# Fitting a minibinder to an Iodobacter peptidylprolyl isomerase

The binder covers a surface made mostly of loops, with parts of strands and helices, on a peptidylprolyl isomerase from Iodobacter. None of these binders has been made or assayed; all structures and binding effects are computed.

Target: MKILSFLLSLFILASCASTDTRPKQYLVSHIMCTTEQEANQALLRVQAAEPFEDVAKAMSTDPGTKNKGGRIAQWSAADAFSANFANEVKQLNIGQISAKPVKTEFGWHIVRVDAIQ

Starting binder: MLTREQFERFLRRVFPDILEEALERYFRAYERAAREGLSLEESIRRAFIANSPHKGEQRKHHEIFMRIVREEL

Folding the sequences together gives this model.
């Protein structure tokens, strides 16, 4: 007898908060390597608490960001990145580093999301 | 079409500390596009597109390179 009154109290107003339709914007750093083996070495160094920026300066082959510690110094929506890179960026939390190297047509990347807004 | 020497000289003004391996990747992408018959500006754009995972970085550096080209040629 108590199960019937249970289903009547729902509803309602899923008064949805207005959705923010603006795409998320990211600040991202990466270390780009020519081979998966080199990228795995970079990842191990970062996982061993070597500063990400120092590993990027030592190992990255991306001349545009290498000397900036791997930082892409532009707030960017996900569609500003190549496809596999963008997919990884969308899966990472602030401060998180990719769990394994990400393959793109440019090589192999270790990715960190520095900020989201 | 830029010579290898011109391309390297201009690219080192964009990236002063570029590694030889990275410089080679940029030139090969440029050279391939130029041999396909693309304009100078499009061939250089292809070099930056082929070597960076980020569209904003590609556009920024392409613009810098083309500014150097216009000053030198």

Every mutation is in the binder. Each mutant is built on and compared with the current lead, initially the starting binder.

## Mutant 1

What follows from changing loop residues phenylalanine 15 to lysine and leucine 19 to methionine? The mutant is predicted to bind far worse, with no reliable placement. Phe15 normally rests on target Pro63 and Gly64, an uncharged patch that may suit lysine poorly. Leu19 makes only glancing contact.

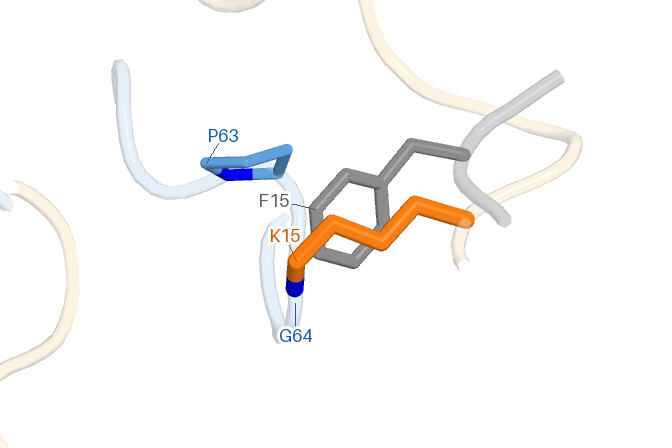
Phenylalanine 15 to lysine near target Pro63 and Gly64, with the old side chain gray, the new orange and target residues blue. Only one of the repeated predictions is pictured each time, with dashes for its possible hydrogen bonds; the description keeps to bonds found in a majority of the models.

## Mutant 2

What about phenylalanine 15 to tyrosine, isoleucine 18 to serine, serine 52 to proline and lysine 55 to leucine? Predicted affinity decreases sharply, leaving the pose uncertain. Serine probably cannot replace Ile18's nonpolar contact with target Pro63. Lys55's hydrogen bonds from helix 4 to the backbone of target Asp79 and Ala80 are also at risk.

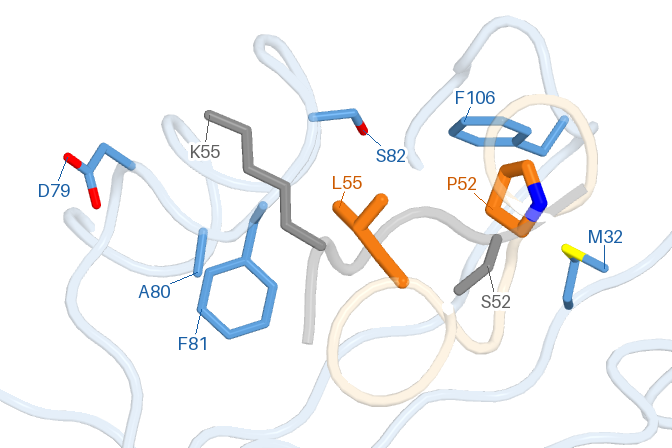
Lysine 55 to leucine and serine 52 to proline, overlaid on the earlier pose near target Asp79, Ala80 and Phe106.

## Mutant 3

How do phenylalanine 15 to serine, tyrosine 26 to tryptophan, histidine 54 to tyrosine and glycine 56 to serine fare? They are predicted to impair binding severely, and no convincing complex emerges. In the lead, loop residue His54 nestles against target Ile72, Gln74, Ala80 and Phe81 and hydrogen-bonds to target Ser76. Tyrosine may not reproduce that fit. Two contacts with target Pro63, from Phe15 and Tyr26, change too.

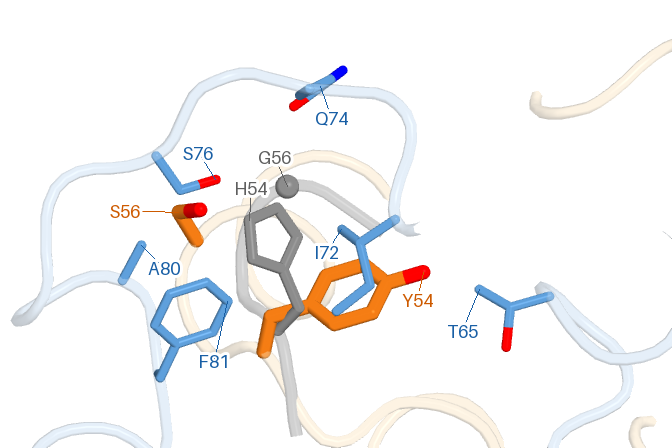
Histidine 54 to tyrosine and glycine 56 to serine near target Gln74, Ser76 and Phe81.

## Mutant 4

What comes of alanine 22 to glutamate, serine 52 to asparagine, histidine 54 to threonine and lysine 55 to isoleucine? The predicted effect is strongly negative, with no settled binding mode. Glutamate puts charge where helix 2 meets target Pro63, and threonine may be too short to supply His54's contacts.

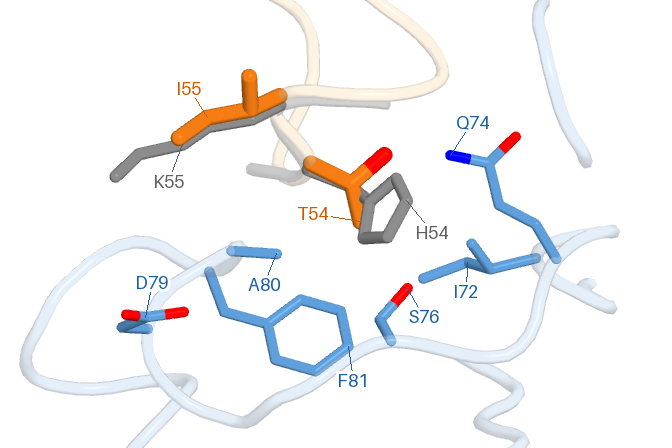
Histidine 54 to threonine and lysine 55 to isoleucine near target Ser76, Asp79 and Ala80.

## Mutant 5

And aspartate 17 to serine, asparagine 51 to isoleucine, serine 52 to tryptophan and proline 53 to isoleucine? This set is computed to be highly unfavorable and cannot be placed reliably. Loop residue Pro53 ordinarily sits against target His30, Phe85, Phe106 and His109, aromatic rings well suited to proline. Losing that fit, or Asp17's hydrogen bond to target Asn67, could be responsible.

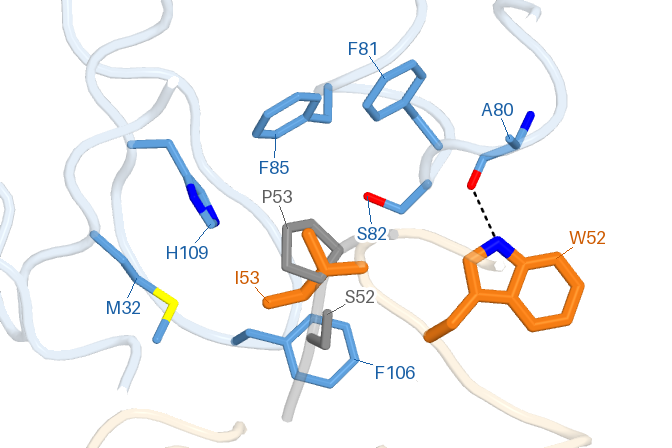
Proline 53 to isoleucine and serine 52 to tryptophan near target Phe85, Phe106 and His109.

## Mutant 6

What happens with glutamate 21 to phenylalanine and proline 53 to alanine? The pair is predicted to bind much worse, without a trustworthy pose. Phenylalanine cannot make Glu21's hydrogen bond to target Thr34, while alanine offers less surface and rigidity than proline. Either could matter.

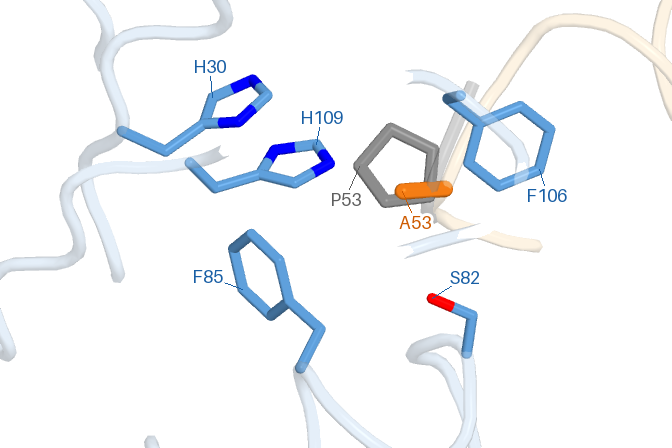
Proline 53 to alanine near target His30, Phe106 and His109.

## Mutant 7

How does helix 2 respond to glutamate 21 to arginine and alanine 22 to methionine? Predicted affinity increases, and this becomes the current lead. Arg21 trades the hydrogen bond to target Thr34 for a salt bridge with target Glu38. Where Ala22 met target Pro63, the longer Met22 lies against target Thr61, as Leu19 now does. Arg25 shifts its hydrogen bond from the target backbone at Thr61 to Phe106. Charge pairing and added packing may both help.

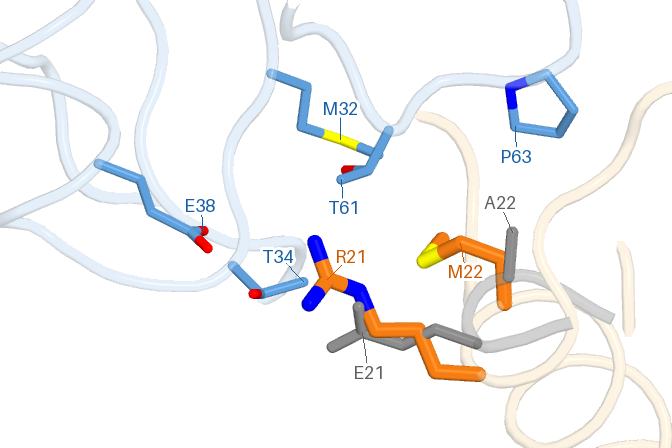
Glutamate 21 to arginine and alanine 22 to methionine near target Glu38, Thr61 and Pro63.

## Mutant 8

What of phenylalanine 15 to arginine, arginine 25 to leucine, alanine 50 to tyrosine and asparagine 51 to phenylalanine? Predicted affinity drops steeply, and the pose is unresolved. Leucine cannot donate Arg25's side-chain hydrogen bond, and Phe15's ring is gone. The new rings in helix 3 might also crowd target Phe106.

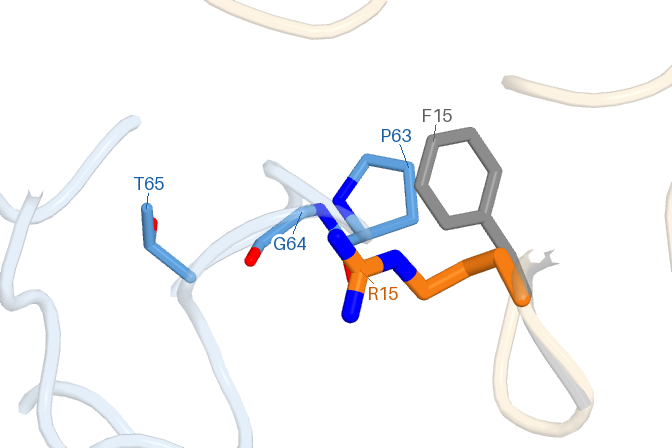
Phenylalanine 15 to arginine, overlaid on the earlier pose near target Pro63 and Gly64.

## Mutant 9

What results from lysine 60 to glutamate and arginine 70 to glutamate, both in helix 4? Predicted binding is essentially unchanged, so neither is kept. Glu60 removes a like-charge pairing with target Lys68 and hydrogen-bonds to target Gln74. However, Glu57 loses its own bond to that glutamine and sits near the negative target Asp62, perhaps cancelling the benefit. Position 70 stays off the interface.

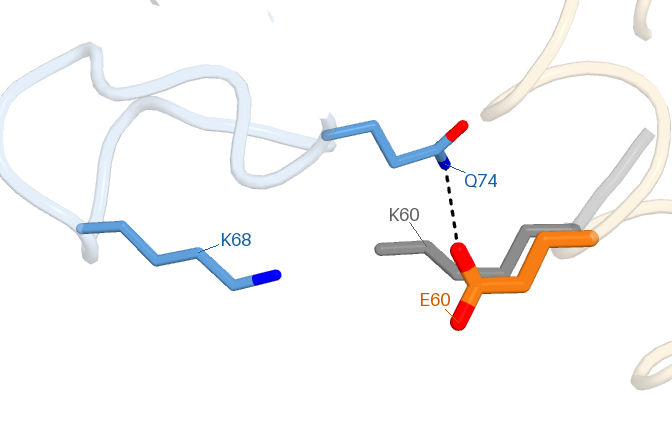
Lysine 60 to glutamate near target Lys68 and Gln74.

## Mutant 10

How about serine 52 to threonine, glutamate 57 to serine, lysine 60 to glutamate and isoleucine 68 to valine? These are predicted to improve binding, and all four enter the current lead. Glu60 again bonds to target Gln74, while neutral Ser57 only brushes that region, plausibly avoiding repulsion from target Asp62. Thr52 grazes target Phe106, and Val68 has no lasting target contact. Pro53 and His54 shed some contacts, and no single mutation can be credited.

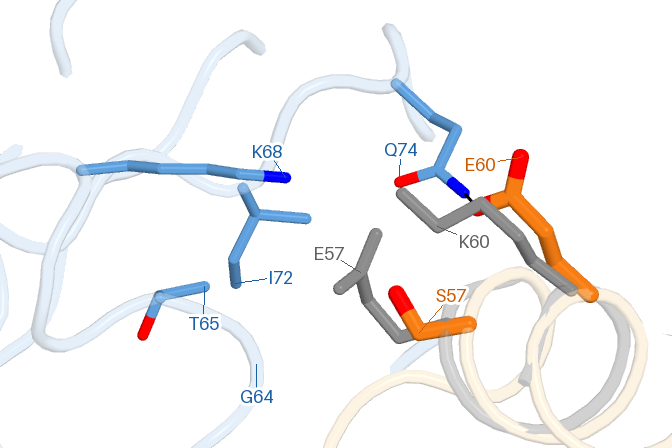
Glutamate 57 to serine and lysine 60 to glutamate near target Lys68, Ile72 and Gln74.

## Mutant 11

What do phenylalanine 15 to valine, aspartate 17 to glutamate, glutamine 58 to aspartate and histidine 61 to phenylalanine do? The predicted effect is heavily negative, with no dependable pose. Valine may cover target Pro63 and Gly64 poorly, and the longer glutamate may misalign the bond to target Asn67. The two helix 4 positions are peripheral in the lead.

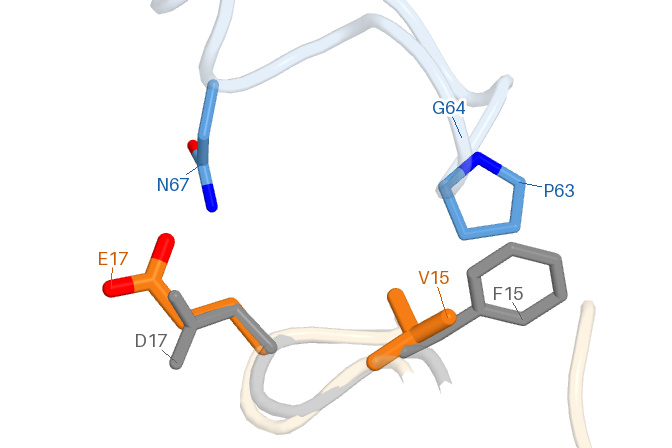
Phenylalanine 15 to valine and aspartate 17 to glutamate, overlaid on the earlier pose near target Pro63, Gly64 and Asn67.

## Mutant 12

What follows from phenylalanine 10 to methionine, arginine 21 to lysine, threonine 52 to serine and histidine 61 to tyrosine? The mutant is predicted to bind far worse. Tyr61 gains contact with target Gly64, but Lys21 fails to keep the salt bridge to target Glu38, suggesting that positive charge alone is insufficient. Position 10, off the interface in helix 1, might affect the fold instead.

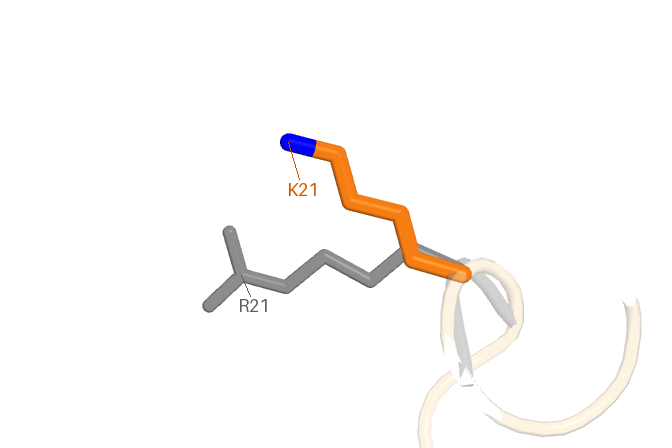
Arginine 21 to lysine, with the old binder overlaid on the new pose and no target residue near enough to draw.

## Mutant 13

And phenylalanine 15 to leucine, arginine 21 to aspartate, proline 53 to aspartate and glutamate 60 to glutamine? They are computed to be very unfavorable. Leu15 keeps target Pro63 but loses Gly64, and Asp21 forfeits the salt bridge. Asp53 hydrogen-bonds to target Ser82 but leaves target His30 and His109, probably a poor trade. Gln60 retains the bond to target Gln74.

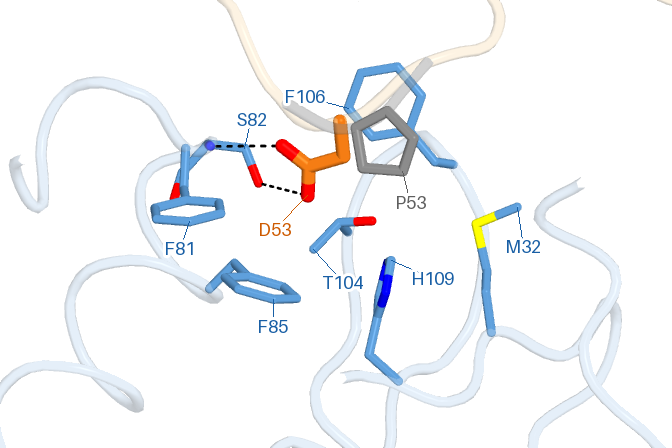
Proline 53 to aspartate near target Ser82, Phe106 and His109.

## Mutant 14

How do phenylalanine 15 to tryptophan and serine 57 to leucine fare? Predicted affinity decreases greatly, and no clear pose remains. Both add bulk, which may fit badly against target Pro63 and Gly64 or beside target Ile72 and Gln74, respectively.

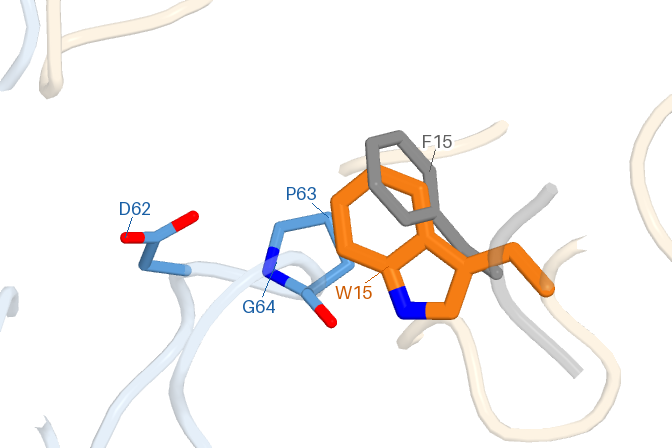
Phenylalanine 15 to tryptophan, overlaid on the earlier pose near target Asp62, Pro63 and Gly64.

## Mutant 15

What about phenylalanine 15 to leucine, leucine 19 to valine, arginine 25 to histidine and histidine 54 to phenylalanine? They are predicted to impair binding badly, leaving placement uncertain. Phe54 keeps a ring but cannot hydrogen-bond to target Ser76. The shorter Val19 and His25 may not reach target Thr61 and Phe106.

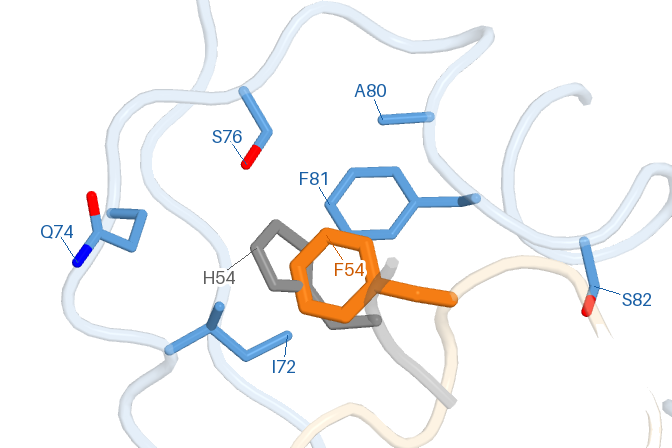
Histidine 54 to phenylalanine near target Ile72, Ser76 and Phe81.

## Mutant 16

What comes of phenylalanine 15 to isoleucine, arginine 21 to glutamate, methionine 22 to leucine and proline 53 to tyrosine? The mutant is predicted to bind much worse and finds no credible pose. Glutamate cannot form a salt bridge with target Glu38, and tyrosine may not fit among the target rings surrounding Pro53.

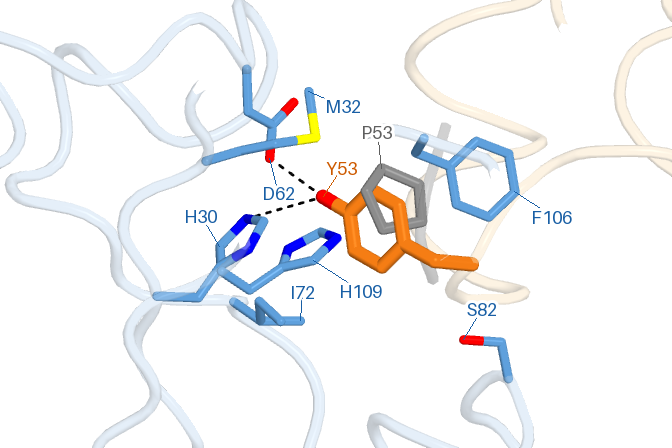
Proline 53 to tyrosine near target His30, Phe106 and His109.

## What this target wants

The best design is mutant 10, which includes the mutations of mutant 7. It is predicted to bind far better than the starting binder, with a confidently modelled interface.

Final binder: MLTREQFERFLRRVFPDILERMLERYFRAYERAAREGLSLEESIRRAFIANTPHKGSQREHHEIFMRVVREEL

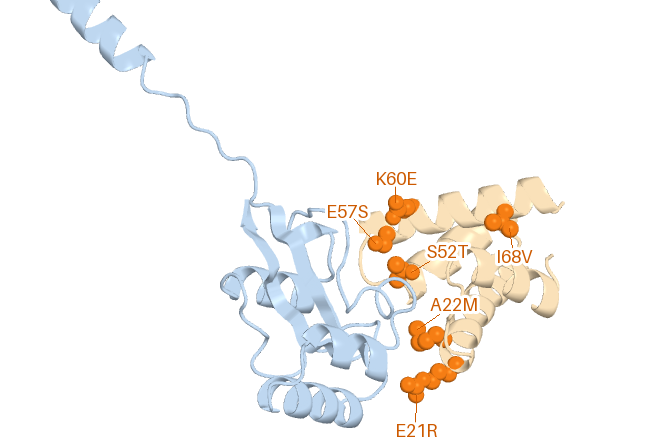
The final complex, with the target pale blue, the binder pale orange and side chains changed from the start as orange spheres.

The predictions favor nonpolar cover for the target's Thr61 to Gly64 loop, supplied by binder Phe15, Ile18, Leu19, Met22 and Tyr26. They also favor proline at 53 against the target's aromatic rings, and histidine at 54, combining a ring with a hydrogen bond to target Ser76.

Among polar contacts, they favor Arg21 facing target Glu38, Asp17 bonding to target Asn67, and Arg25 and Lys55 bonding to the target backbone. Glu60, bonded to target Gln74, is favored in a combination that includes a small, neutral residue at 57.

Avoid replacing Phe15, Pro53, His54 or, once present, Arg21: every mutant doing so is predicted to bind far worse. Each also carries other mutations, so these preferences remain inferences.